# Designing a minibinder against a YacL family protein

The target is a YacL family protein from Thaumasiovibrio.

Target sequence: MEYEFKKNTLDGTFFATFSMGHEVIGRWLLDEVGSEPEGVRALLLECASLTLSQSEWRKMGREFSLLIQNGEVTVLANVLLTDNPELDEQHQQQHLDYYDDELTAICGLEDFQALLQDWLDFICGR

Starting minibinder: QEEEEEDERMQRRLIAYFRLAVHEMRRAGMSEERIERYRQLFDEWLRNRRRTGLTFQEYLRQRGMGEEYGEVYRRLQALLARIQGRPPRSQ

A model of the two together, with the target as the first chain:
């Protein structure tokens, strides 16, 4: 998993680009976590706790959700949280937030922790 | 125009759901060779799904692979229920 962070100097917004197969992690990071250092620190503490206890943890966001289990992190778009995703157009979503080609990503917990630390360093100006 | 965009969104969701299923196949110890066979069948099914009107499970059942994938599907449903904080459907 490779990534790069950028800040738009004109309006102060942040961008994250991720290697193929992990782009939804960037969407989750920007839209659900954002650039508040205390929020990132809280996530890092949660990850450390999960490494020790090997327990499962989940967090349902507005558009993206997170599951950590067995040392793996799954990020997915909430449009996948349906009982029968193979239904026809009657169960379709009208949201236009499908700008990337991927709605799910999986990475190791260690890689996820490194990502969060790098993000924290970036937003803090390091 | 709208029907094309709607179908593309549905295809993206179906592809994403299958990626989660592949992960469950790996967790269950399925060989990469077997997983690749499922991927090929999924691609064939996806291209023809509107013409046939079949779900992927129905498509696999016609090829004698429905029982194995049914277990994968149940595990995936349990995963999605846990993310939502719901008890998994046990049958």
């Amino acid at each position: 998993m490779e990534y790069e962070f950028k800040k738009n100097t004109l309006d102060g917004t942040f961008f994250a680009t991720f290697s193929m197969g992990h782009e939804v992690i960037g969407r989750w990071l920007l839209d659900e976590v954002g650039s508040e250092p205390e929020g990132v620190r809280a996530l890092l503490l949660e990850c450390a706790s999960l490494t020790l206890s090997q327990s499962e943890w989940r967090k349902m966001g507005r558009e993206f959700s997170l599951l950590i289990q067995n040392g793996e992190v799954t990020v997915l778009a909430n449009v996948l949280l349906t009982d029968n995703p193979e239904l026809d157009e009657q169960h379709q979503q009208q949201h236009l937030d499908y700008y990337d080609d991927e709605l799910t990503a999986i990475c190791g917990l260690e890689d996820f922790q490194a990502l969060l630390q790098d993000w924290l360093d970036f937003i803090c100006g390091r | 125009q709208e029907e094309e965009e709607e179908d593309e969104r549905m295809q993206r969701r179906l592809i994403a759901y299958f990626r989660l299923a592949v992960h469950e196949m790996r967790r269950a110890g399925m060989s990469e060779e077997r997983i690749e066979r499922y991927r090929q069948l999924f691609d064939e099914w996806l291209r023809n799904r509107r013409r046939t009107g079949l779900t992927f499970q129905e498509y696999l059942r016609q090829r004698g692979m429905g029982e194995e994938y049914g277990e994968v599907y149940r595990r995936l449903q349990a995963l999605l229920a846990r993310i939502q904080g719901r008890p998994p459907r046990s049958q």

All structures and binding changes described here are computed predictions, not measurements.

## Q84→L

From what the model says, Q84→L likely diminishes binding. Q84, in the binder's fourth helix, rests against target L81. Leucine might seem a natural partner for another leucine, yet the variant cannot be placed reliably on the target. Its branched shape may fit poorly here. The starting design stays.

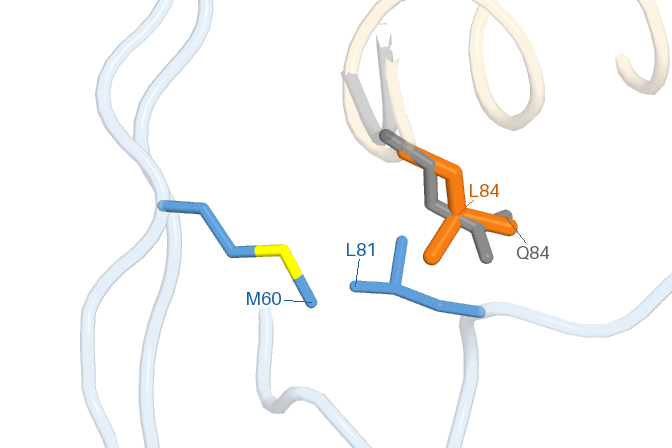
Q84→L near target M60 and L81, with the old side chain in gray, the new one in orange and target residues in blue. Here and below, any dashes link polar atoms that lie close in one sampled model; the discussion ignores those that don't recur across predictions.

## R27→N

There is reason to expect that R27→N makes binding neither stronger nor weaker. R27, in the binder's first helix, forms a salt bridge with target E72. The shorter, neutral asparagine hydrogen-bonds to target Q69 instead, while binder R13 gains contact with target L103. The bridge appears replaceable, but the edit is not kept.

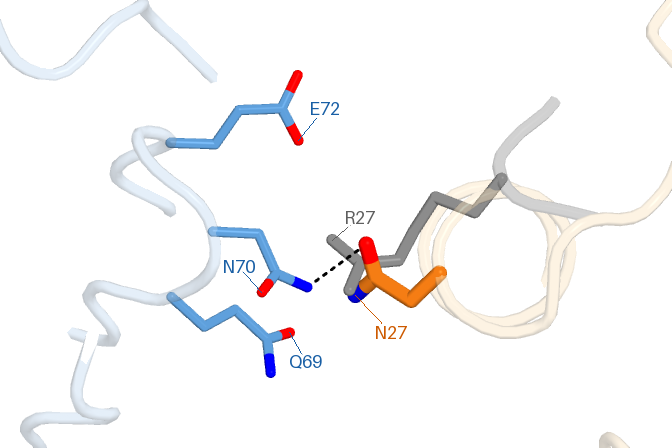
R27→N near target Q69, N70 and E72.

## E6→F, H23→R and R82→E

Checked in silico, E6→F, H23→R and R82→E together look like a downgrade. In the first helix, E6 touches target Q92, and H23 hydrogen-bonds to target E72 and lies against I106. In the fourth, R82 pairs with target E56 and makes a backbone hydrogen bond with R58.

The variant has no dependable docked structure. Putting a negative charge beside target E56 is a plausible cause, but no edit can be blamed individually. All three are dropped.

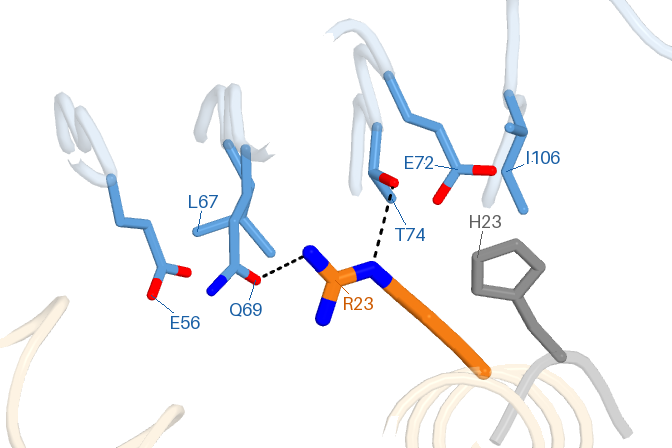
H23→R near target L67, Q69, E72, T74 and I106.

## L20→T

Of the two, the best design so far and the L20→T variant, the former is predicted to bind far better. L20, in the first helix, sits against T104 on a target strand. With threonine, the model finds no convincing arrangement of the pair. Threonine is shorter, more polar and less suited to a helix, so it may weaken both the contact and the helix presenting it. Leucine remains.

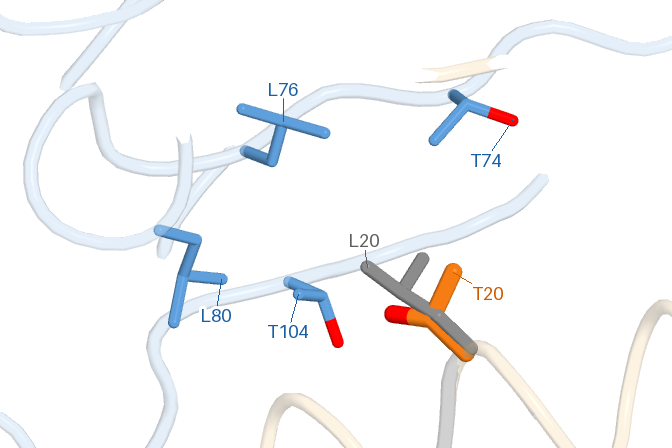
L20→T, with the variant laid onto the earlier pose, near target T74, L76, L80 and T104.

## Q84→N

Following Q84→N, modelled binding is essentially unaltered. Asparagine preserves the contact with target L81, and binder R19 now touches target T104 and hydrogen-bonds to its backbone. Position 84 thus tolerates a shorter amide better than leucine, suggesting that glutamine's full length is unnecessary. The edit is not adopted.

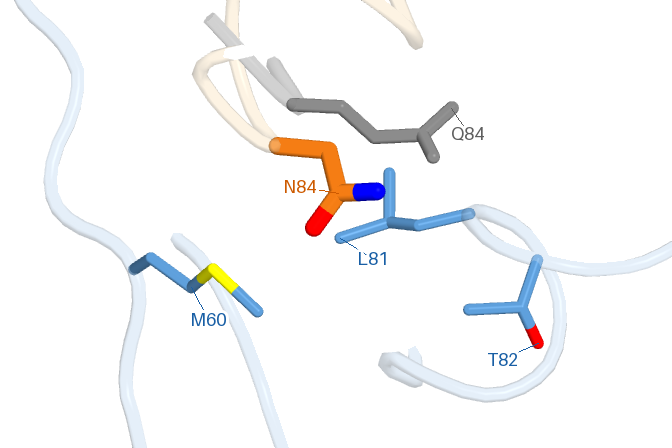
Q84→N near target M60, L81 and T82.

## I83→V

From what the model says, I83→V likely enhances binding. I83, in the fourth helix, lies against target L67 and L81. Valine keeps these partners and also meets L76. Binder Y17 comes against target L80 and hydrogen-bonds to its backbone, while binder L14 and F56 lose their links to target E86, and binder R82 its backbone bond with target R58.

Valine is one carbon smaller, which may let the binder settle more closely among the target's leucines. This variant becomes the best design so far.

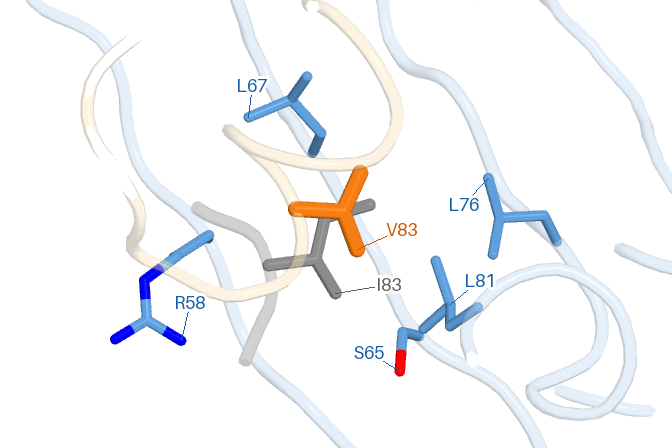
I83→V near target R58, S65, L67, L76 and L81.

## V83→H

There is reason to expect that V83→H makes binding weaker. Histidine retains valine's leucine partners, reaches target L66 and T74, and hydrogen-bonds to S65. Binder L20 gains target L76 and binder H23 presses against target E72, but binder L79 leaves target L67.

More contacts need not mean a better fit: burying a larger, polar ring among leucines may cost more than its hydrogen bond repays. Valine stays.

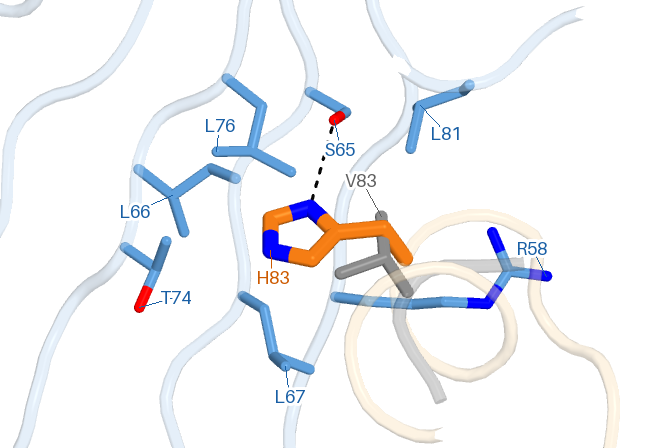
V83→H near target S65, L66, L67, T74, L76 and L81.

## Y17→W, G70→A and Q84→A

Tested computationally, Y17→W, G70→A and Q84→A together look like an upgrade. In the first helix, tyrosine's contact and backbone bond with target L80 give way to tryptophan lying against target P85. In the fourth, position 70 has no lasting target contact either way. A84 still touches target L81 but lacks the bond to its backbone that Q84 makes in the I83→V design.

The binder shifts on the target. Its L14 and W45 meet target E86 and its F56 regains the backbone bond there, while its V83 leaves target L76. Aromatic rings stack well against proline, and alanine favors a helix more than glycine does, but the credit cannot be apportioned. All three edits are carried forward.

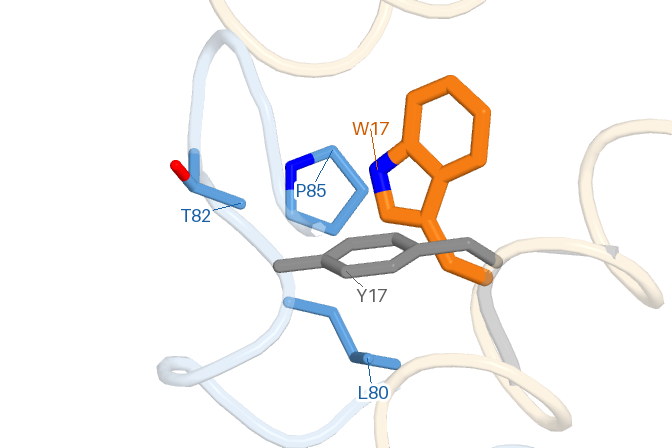
Y17→W, with the old binder laid onto the new pose, near target L80, T82 and P85.

## Q11→R

Between the best design so far and the Q11→R variant, neither is the better predicted binder. Position 11, in the first helix, has no persistent target contact with either side chain. Binder R12 picks up target D100 without evident benefit. The added charge apparently finds no partner, and glutamine is retained.

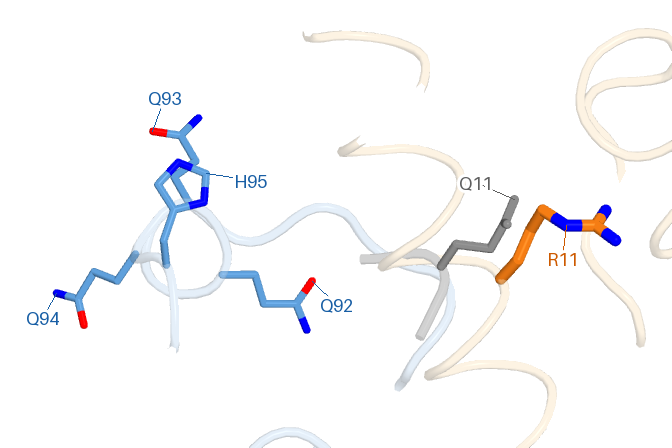
Q11→R near target Q92, Q93, Q94 and H95.

## R27→H

Following R27→H, computed binding is about the same. R27 at this stage touches and hydrogen-bonds to target Q69, besides its salt bridge with E72. Histidine makes only a hydrogen bond to E72. Together with the asparagine result, this suggests that several polar side chains can serve here. Arginine stays.

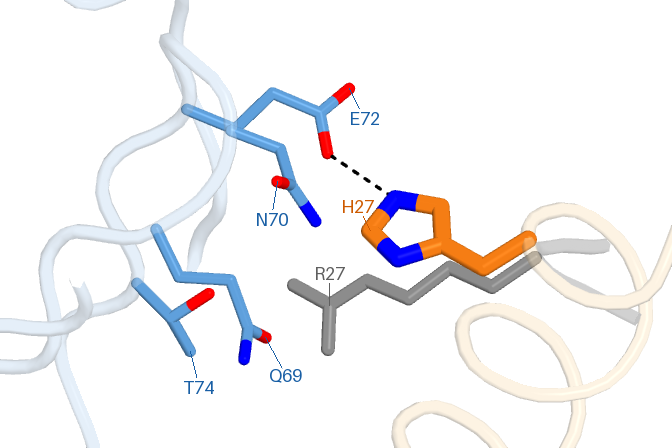
R27→H near target Q69, N70, E72 and T74.

## A16→L, A84→R and R86→T

From what the model says, A16→L, A84→R and R86→T together likely diminish binding greatly. A16, in the first helix, nestles against target L80 and L103, and A84 against target L81. R86, in the loop after the fourth helix, bonds to the backbone of target L81 and forms a salt bridge with D83.

No trustworthy complex emerges. Enlarging the alanines could crowd the interface, and threonine cannot form the salt bridge, but these possibilities are not tested separately. The edits are discarded.

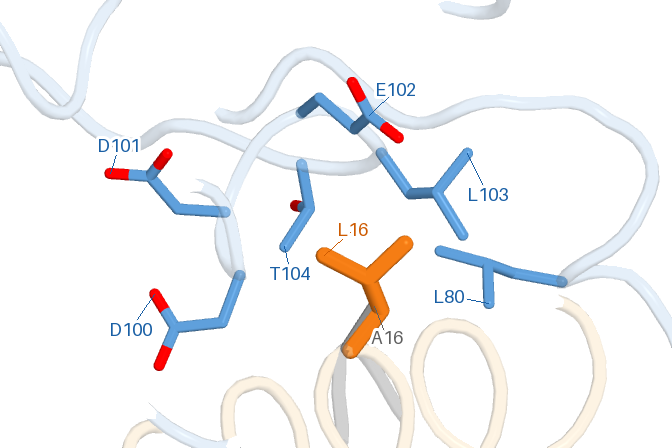
A16→L, with the variant laid onto the earlier pose, near target L80, E102, L103 and T104.

## R49→F

There is reason to expect that R49→F makes binding weaker. Neither side chain at this second-helix position consistently touches the target, so the contacts do not explain the result. Removing a positive charge facing an acidic target, or exposing a greasy ring, might contribute. Arginine remains.

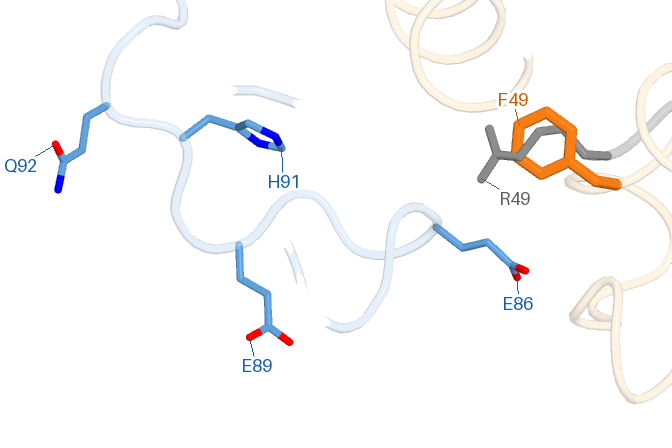
R49→F with target E86, E89, H91 and Q92.

## Q11→L

Checked in silico, Q11→L looks like a step down. Leucine, like glutamine, stays clear of the target, and the only gain is a hydrogen bond from binder R19 to the backbone of target T104. The contacts leave the decline unexplained, although the tolerance of arginine hints that this site prefers polar residues. The edit is dropped.

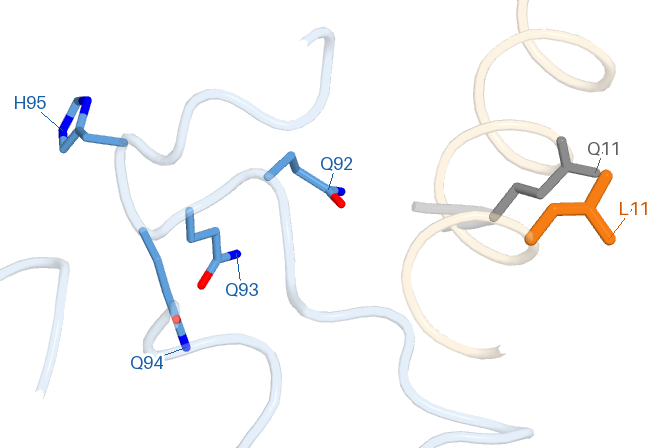
Q11→L near target Q92, Q93, Q94 and H95.

## R47→S

Of the best design so far and the R47→S variant, neither is expected to bind better. This second-helix position does not stably engage the target before or after the edit. Unlike R49→F, this removal of a positive charge is tolerated, so overall charge alone probably does not explain that result. The edit is not kept.

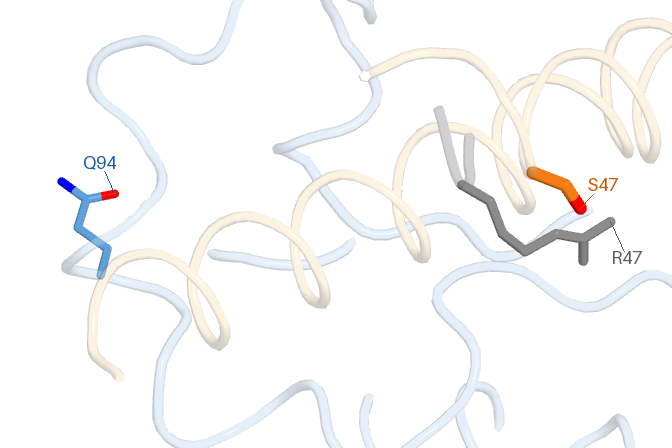
R47→S with target Q94.

## L80→V

Following L80→V, predicted binding is sharply reduced. Binder L80, in the fourth helix, leans on target L81, and valine touches both that residue and T82. Binder R13 gains target L80, binder V83 regains target L76, and binder R82 moves from target R58 to a hydrogen bond with Q69. Binder L14 loses target P85.

These changes do not clearly account for so large a drop. Valine's shorter reach and branching close to the backbone may disturb how the helix sits. Leucine stays.

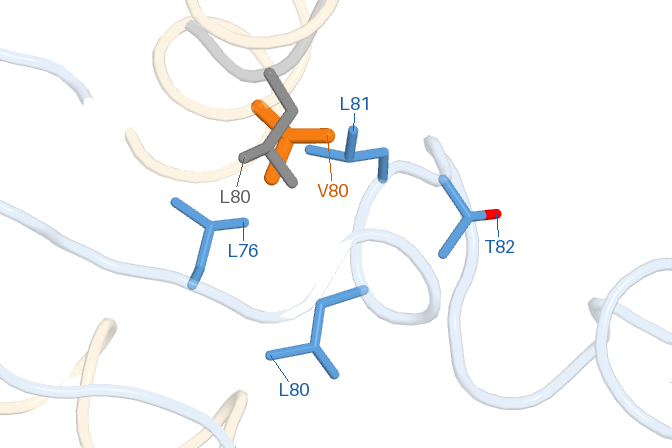
Binder L80→V near target L76, L80, L81 and T82.

## R13→I

From what the model says, R13→I likely enhances binding. R13, in the first helix, lies against target V79 and L103. Isoleucine keeps V79 and exchanges L103 for Q92. Binder R9 gains target L96, and binder W17 now touches target L80 and hydrogen-bonds to its backbone.

Arginine makes no salt bridge here, so a compact hydrocarbon may supply the nonpolar contact without the cost of partly burying a charge. The edit is kept.

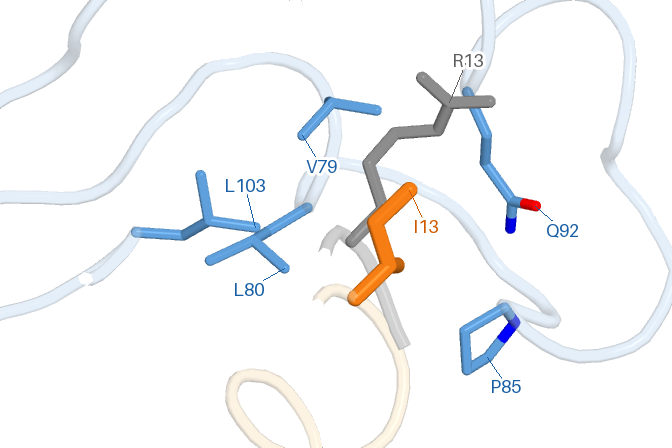
R13→I near target V79, L80, P85, Q92 and L103.

## The resulting design

The best design overall carries R13→I, Y17→W, G70→A, I83→V and Q84→A. It is predicted to bind far better than the starting design, with a confidently modelled interface.

Final sequence: QEEEEEDERMQRILIAWFRLAVHEMRRAGMSEERIERYRQLFDEWLRNRRRTGLTFQEYLRQRGMGEEYAEVYRRLQALLARVAGRPPRSQ

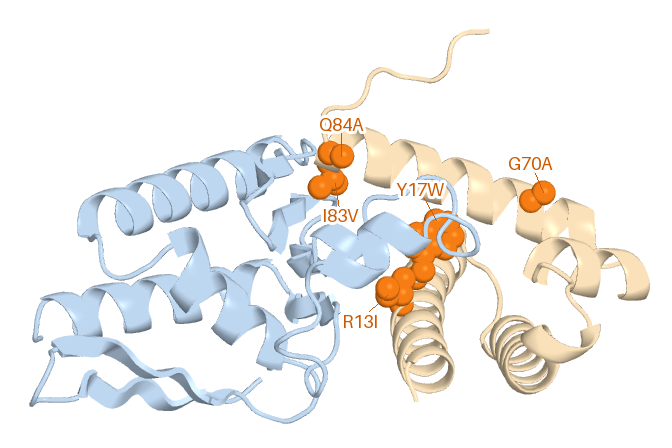
The whole final complex, with the target in pale blue, the binder in pale orange and side chains that differ from the start as orange spheres.

## What this target wants from a binder

The predictions favor closely fitted nonpolar side chains on the binder's first and fourth helices. The first offers isoleucine at 13 to target V79 and leucine at 20 to target T104, with A16 and W17 against target L80. The fourth offers leucine at 80 to target L81 and valine at 83 to target L67 and L81. Position 84 accepts an amide or, in combination, alanine. Support for A16, W17, A70 and A84 comes only from grouped edits.

Around this core, binder R19, R82 and R86 pair with target E102, E56 and D83, respectively. Binder H23 hydrogen-bonds to target E72, and binder L14, W45, T55 and F56 gather at target E86. These contacts are not tested individually. Positions 11, 27 and 47 tolerate the polar replacements tried.

The predictions most strongly disfavor shortening binder L20 to threonine or L80 to valine, and enlarging both A16 and A84 while removing R86. They also disfavor histidine at 83, leucine at 84, the combination of F6, R23 and E82, and hydrophobic replacements at 11 and 49, which find no target partner.